The target is an ABM domain-containing protein from Alphaproteobacteria.

Target sequence: MTTGSKAEVHVVAVLKARPGKGAALLEALEAIIPAVRREDGCIRYELTVDRADADRAVMLEVWRDEAALGRHETAAPFVSLAACFDELLAEPVALLKLQHRM

Starting binder, an 84-residue minibinder: GLKDLPPEEKERIRREAEGRIAELKAIKRKRFDELQEAIAALAAKGPTEETERAAEADVRAFLEFNRVVRALIRPLDRIIAALQ

In silico complex, binder last:
Amino acid sequence: MTTGSKAEVHVVAVLKARPGKGAALLEALEAIIPAVRREDGCIRYELTVDRADADRAVMLEVWRDEAALGRHETAAPFVSLAACFDELLAEPVALLKLQHRM
Amino acid sequence: GLKDLPPEEKERIRREAEGRIAELKAIKRKRFDELQEAIAALAAKGPTEETERAAEADVRAFLEFNRVVRALIRPLDRIIAALQ
């Protein structure tokens, strides 16, 4: 249940795949989406890919509040994905936590 | 190299490598389940800054452990591939 737009946390997470790992990264991200979308406080969880770079995936997320995002970051779907990051990612996840304005 | 070994030796090495991989995967799965139990126990204590930090630390420790396990599996996978 949404408590208000100012409490919501918008997230942009950029995941850059290692050479040859783009498809595996997308599969791993896609695999957790249904479970993440069922998490309490998940308002939006969308996978996109950079039109200029097929190896750059971008998650577009909205969470009800900081607490919901925190629980997601220690929940089984995300932890199982993060366990693959060393194999799949060329660099650490670039993450922005954003306040909605308009 | 390993590709040129007699068939029965290749099969013995393959079985041993596969067995060790299975053991390592089982250990990883057990630690993942233990992590989930630990996080649930922290959540039952209530959402405080201290319990949230503890949960984050537990996740970090698991991910470090997972990285070590994967580093142990990689050379075994390479051995299996080289027997082909």
């Amino acid at each position: 249940m949404t408590t208000g737009s100012k409490a919501e946390v918008h997230v942009v997470a950029v995941l850059k795949a290692r050479p040859g790992k783009g498809a595996a990264l997308l599969e791993a991200l896609e695999a957790i989406i249904p479970a993440v979308r069922r998490e309490d406080g998940c308002i939006r969880y969308e996978l996109t890919v950079d039109r200029a770079d097929a190896d750059r995936a971008v998650m577009l997320e909205v969470w009800r509040d900081e607490a919901a995002l925190g629980r997601h970051e220690t929940a089984a779907p995300f932890v199982s994905l993060a366990a693959c990051f060393d194999e799949l990612l060329a660099e650490p996840v670039a993450l922005l936590k954003l306040q909605h304005r308009m | 190299g390993l590709k040129d070994l007699p068939p029965e030796e290749k099969e013995r090495i393959r079985r041993e490598a596969e067995g060790r991989i299975a053991e390592l995967k089982a250990i990883k799965r057990k630690r993942f389940d233990e992590l989930q139990e630990a996080i649930a126990a922290l959540a039952a204590k209530g959402p405080t800054e201290e319990t949230e930090r503890a949960a984050e630390a537990d996740v970090r420790a698991f991910l470090e452990f997972n990285r070590v396990v994967r580093a142990l599996i990689r050379p075994l996978d390479r051995i299996i591939a080289a027997l082909q």

All structures and effects on binding described here are a prediction model's guesses, presumably reasonable but never measured.

What happens when R67Q removes a positive charge from the binder's second helix?

Prediction: The candidate ranks worse than the start, which remains the running best. Binder Arg67 only grazes target Asp86, yet with glutamine the model cannot place the binder reliably. Attraction between opposite charges may matter here, though so light a contact explains little.

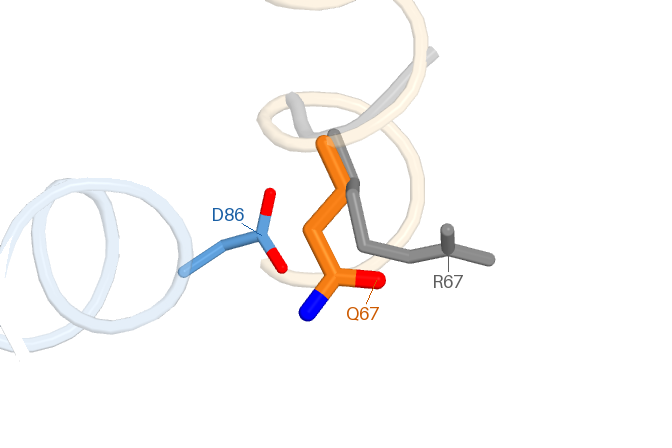
R67Q near target Asp86, with the old side chain in gray, the new one in orange and the target in blue. Throughout, dashed lines are the polar contacts of just the one model drawn; the text counts only contacts that most of the models share.

How does the binder fare with F32L in its first helix and N66R in its second?

Prediction: The calculation strongly disfavors the pair, and both are dropped. Binder Phe32 rests on target Ala76 and Val79, while binder Asn66 hydrogen-bonds to the backbone of target Ala83. The candidate has no dependable binding position. Leucine may cover too little surface, or arginine may be too long and charged for its spot; the two effects cannot be separated.

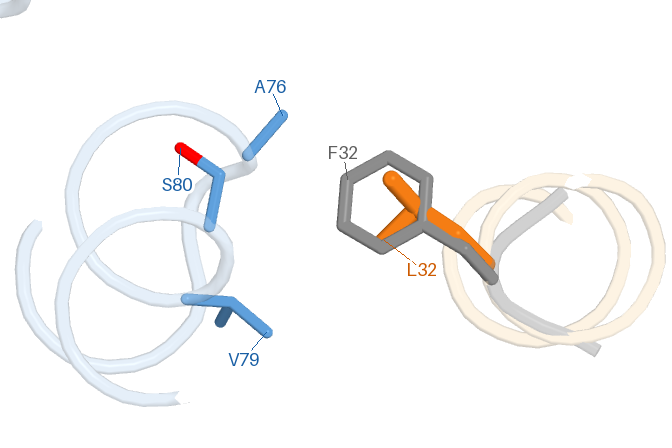
F32L laid onto the earlier pose, beside target Ala76, Val79 and Ser80.

What about A55R together with N66I, both in the second helix?

Prediction: Predicted affinity increases, and this becomes the running best. Where binder Ala55 hardly reaches target Thr74, the longer Arg55 hydrogen-bonds to its backbone. Binder Ile66 gives up asparagine's hydrogen bond and lightly touches target Ala82 and Ala83.

The binder also shifts. Its Phe32 and Gln36 lose their earlier packing, its Lys25 meets target Glu87, and its Lys28 reaches target Asp86 and the backbone of Ala83. Neither change can take the credit alone.

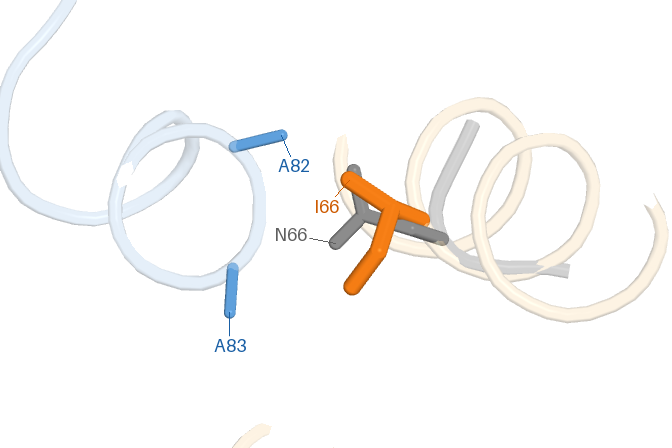
N66I beside target Ala82 and Ala83, with the old binder laid onto the new pose.

Does I73L, which moves the branch in a second-helix side chain, make a difference?

Prediction: The ranking is essentially unchanged, so the binder keeps Ile73. Both side chains lie against target Asp86, as their similar size would suggest. Binder Arg70 loses a hydrogen bond to the backbone of target Glu91 at no evident cost.

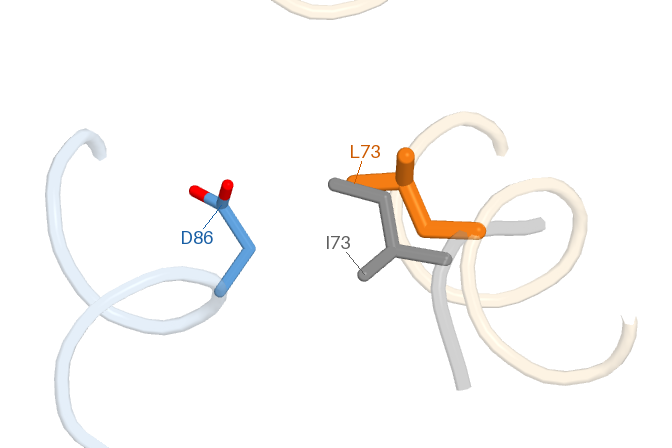
I73L next to target Asp86.

What follows when K28E reverses a charge on the first helix?

Prediction: Predicted affinity decreases sharply, and Lys28 stays. This binder lysine packs against target Ala83 and Asp86, hydrogen-bonding to the backbone of the first and forming a salt bridge with the second. Glutamate cannot donate that hydrogen bond and probably repels the aspartate. No convincing complex emerges.

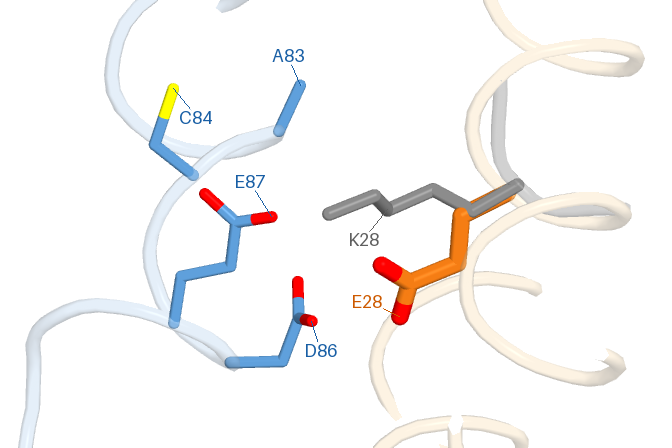
K28E laid onto the earlier pose, near target Ala83, Cys84, Asp86 and Glu87.

And if K28T puts a neutral, polar side chain there?

Prediction: This candidate also ranks far worse and is set aside, its placement uncertain. Threonine carries no negative charge, so repulsion cannot account for both results. The binder seems to need lysine's reach, its positive charge or both to engage target Ala83 and Asp86.

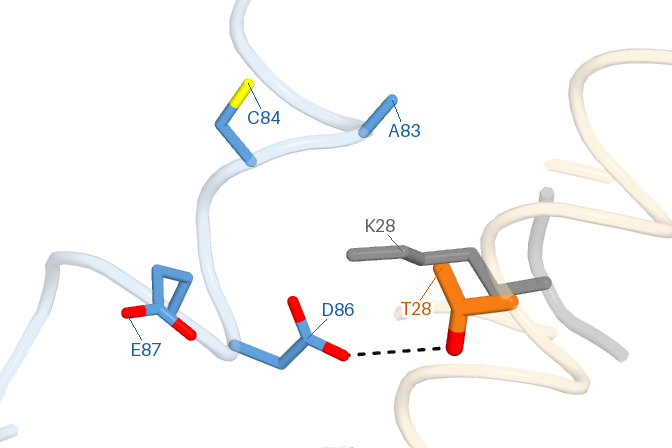
K28T with target Ala83, Cys84, Asp86 and Glu87.

How does K28R do alongside F62E in the second helix?

Prediction: The combination is heavily disfavored, leaving the running best as it is. Arginine preserves the charge at binder position 28, but glutamate replaces a ring that lies on target Val79 and Ala83, and the model settles on no clear pose. A charge against that nonpolar patch is a plausible cause, although arginine may also fit poorly.

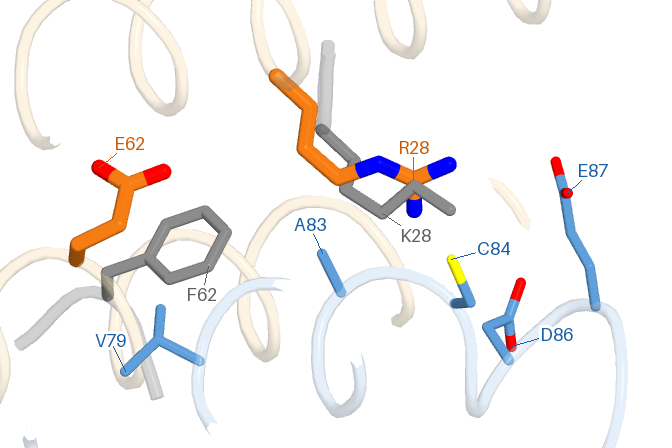
K28R and F62E with target Val79, Ala83, Cys84, Asp86 and Glu87.

What comes of shortening two second-helix side chains with L63A and D77A?

Prediction: Computed affinity decreases steeply, so neither change is kept. Binder Leu63 packs against target Phe78, and binder Asp77 forms a salt bridge with target Arg18. Alanine offers little bulk and no charge, and the docking becomes unreliable. Either loss, or both, could be responsible.

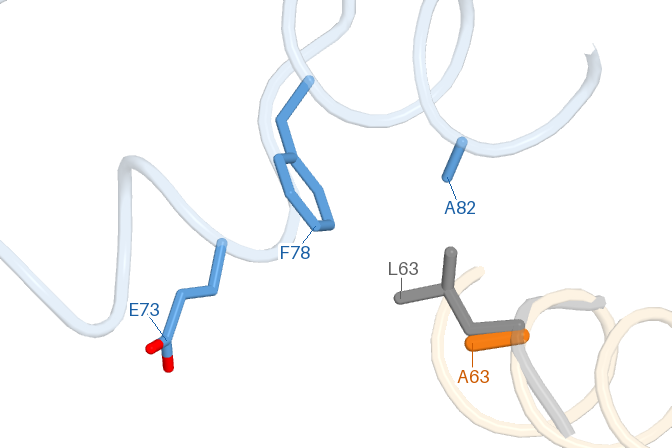
L63A laid onto the earlier pose, near target Glu73, Phe78 and Ala82.

Suppose K25N and D77Q swap a charge on each helix for an amide: what then?

Prediction: The candidate ranks far worse and is discarded. In the running best, binder Lys25 lies against target Glu87 while binder Asp77 pairs with target Arg18; with the amides, no trustworthy pose appears. Both candidates lacking Asp77 fare badly, which suggests that its salt bridge matters, but each carries a second change.

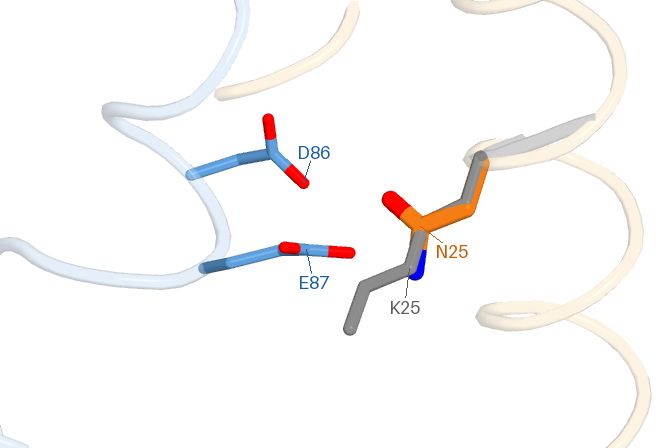
K25N laid onto the earlier pose, beside target Asp86 and Glu87.

What does R70F do by trading a charge for an aromatic ring on the second helix?

Prediction: Predicted affinity increases greatly, giving a new running best. Binder Arg70 packs against target Phe85 and Asp86 and hydrogen-bonds to the backbone of Glu91. Phe70 still touches Asp86 but spreads over Leu89, Glu91 and Pro92 in the target's loop. A flat, nonpolar ring probably suits the hydrocarbon surfaces of leucine and proline.

Elsewhere, binder Ile66 settles onto target Ala82, and binder Arg74 gains a hydrogen bond to the backbone of target Ala90.

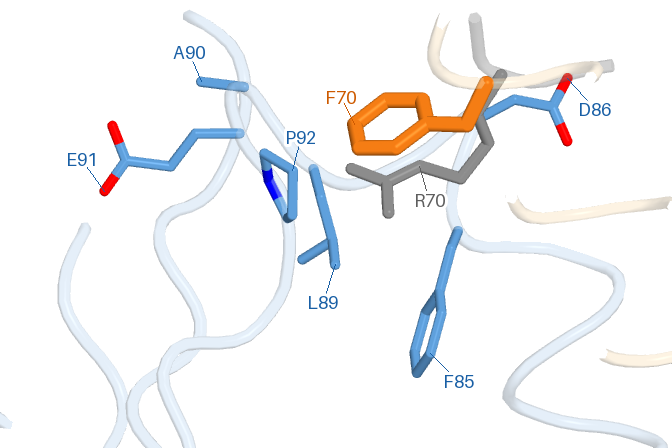
R70F among target Phe85, Asp86, Leu89, Ala90, Glu91 and Pro92.

How does the interface respond to I66K, one helical turn away?

Prediction: The calculation strongly disfavors it, and the binder retains Ile66. Lysine still packs against target Ala82, but hydrogen bonds vanish from binder Arg55 to target Thr74 and from binder Arg74 to target Ala90. A long, charged side chain may sit badly against a small nonpolar one, which would also fit the earlier candidate containing N66R.

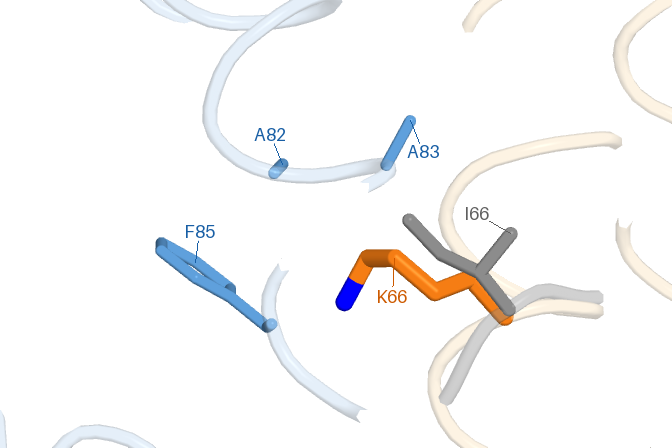
I66K near target Ala82, Ala83 and Phe85.

Does adding a hydroxyl to a second-helix ring through F62Y matter?

Prediction: Expected affinity holds about level, and Phe62 remains in the binder. Tyrosine keeps the contact with target Val79 while losing the one with Ala83. Taken with the candidate containing F62E, this suggests that an aromatic ring over the valine is the useful feature.

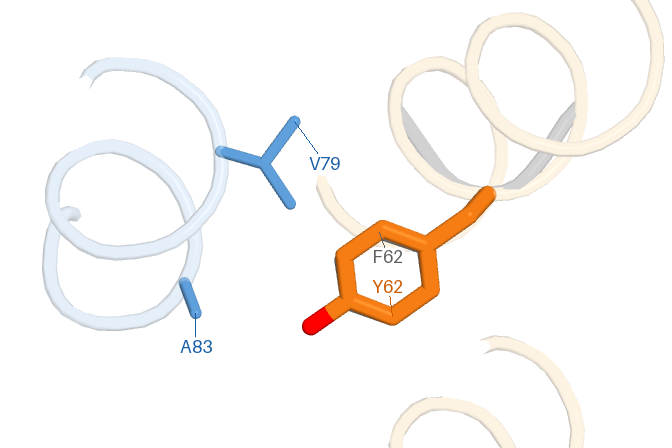
F62Y beside target Val79 and Ala83.

Where do two histidines on the second helix, R60H and F70H, leave the design?

Prediction: It ranks far worse, and neither is carried forward. Binder His60 fails to hold arginine's contact with target Thr74. Binder His70 leaves the loop, hydrogen-bonding to target Asp86 and touching Glu87. The whole binder shifts, gaining some packing on target Thr74, Val79 and Ser80, but its Lys25 and Lys28 lose their salt bridges. Leaving the loop may be the main harm, though the changes are not tested separately.

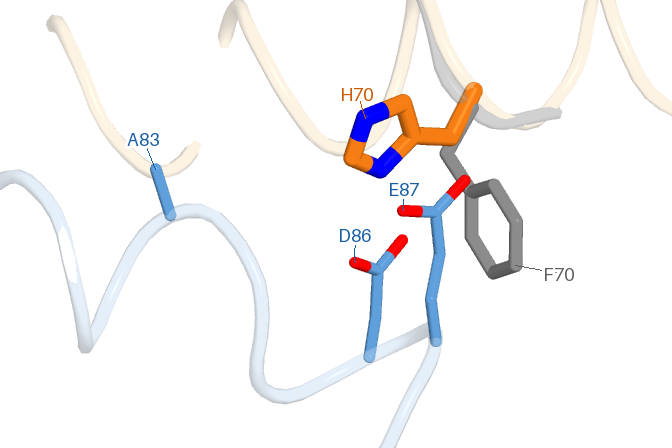
F70H near target Ala83, Asp86 and Glu87, with the old binder laid onto the new pose.

What is the effect of R74N, farther along the second helix?

Prediction: Modelled affinity decreases, so Arg74 stays. This binder arginine hydrogen-bonds to the backbone of target Ala90 and lies along Glu91 and Pro92, whereas asparagine merely brushes Ala90. It seems too short to hold the loop, and a new contact between binder Phe70 and target Phe85 does not make up the difference.

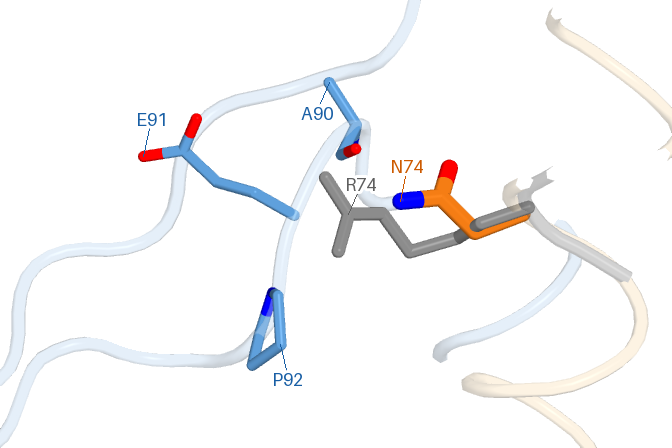
R74N with target Ala90, Glu91 and Pro92.

What if K25R exchanges one positive side chain for another on the first helix?

Prediction: The calculation favors it, and it joins the running best. Binder Lys25 forms a salt bridge with target Glu87. Arg25 still touches that residue but pairs with target Asp86 and hydrogen-bonds to its backbone, while binder Lys28 picks up the bridge to Glu87.

Arginine's broad charged tip may allow this richer network. It apparently outweighs the nearby like charge of target Arg18 and the lost contacts from binder Leu63 to target Phe78 and binder Arg74 to target Ala90.

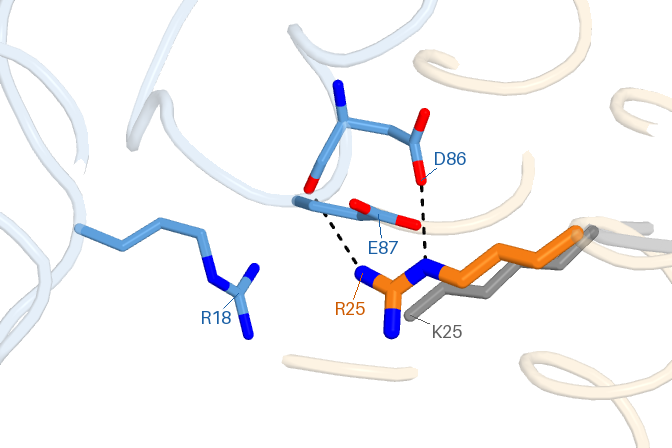
K25R near target Arg18, Asp86 and Glu87.

How does R60E, a charge reversal on the second helix, compare?

Prediction: It ranks about the same and is not adopted. Binder Arg60 rests against target Thr74, which glutamate only skims. That contact seems to contribute little, hinting that F70H was the costlier of the two histidine changes.

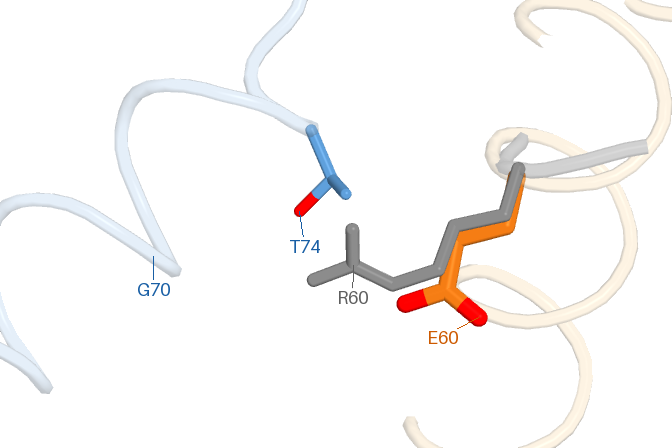
R60E beside target Gly70 and Thr74.

The best design overall carries K25R, A55R, N66I and R70F. It ranks far better than the start, and its interface is predicted with confidence.

Final sequence: GLKDLPPEEKERIRREAEGRIAELRAIKRKRFDELQEAIAALAAKGPTEETERAREADVRAFLEFIRVVFALIRPLDRIIAALQ

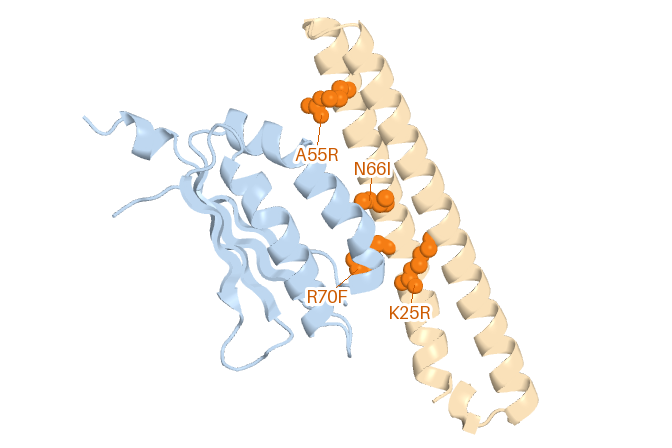
The final complex, with the target pale blue, the binder pale orange and side chains that differ from the start as orange spheres.

What, then, does this target want from a binder? The predictions favor long, positive side chains at binder positions 25 and 28, facing target Asp86 and Glu87: arginine at 25 and lysine at 28. For the target's loop from Leu89 to Pro92, they favor binder Phe70, with Arg74 alongside.

Over target Val79, Ala82 and Ala83, the preferred binder has an aromatic ring at 62 and nonpolar isoleucine at 66. Binder Arg55 at target Thr74 and binder Asp77 at target Arg18 also look useful, though neither is tested alone. Binder positions 60 and 73 tolerate the single changes tried.

The predictions argue against a short or acidic side chain at binder position 28, lysine at 66 and asparagine at 74. Less certainly, because the changes come in pairs, they also disfavor glutamate at 62, histidine at 70 and removing the charge at 77.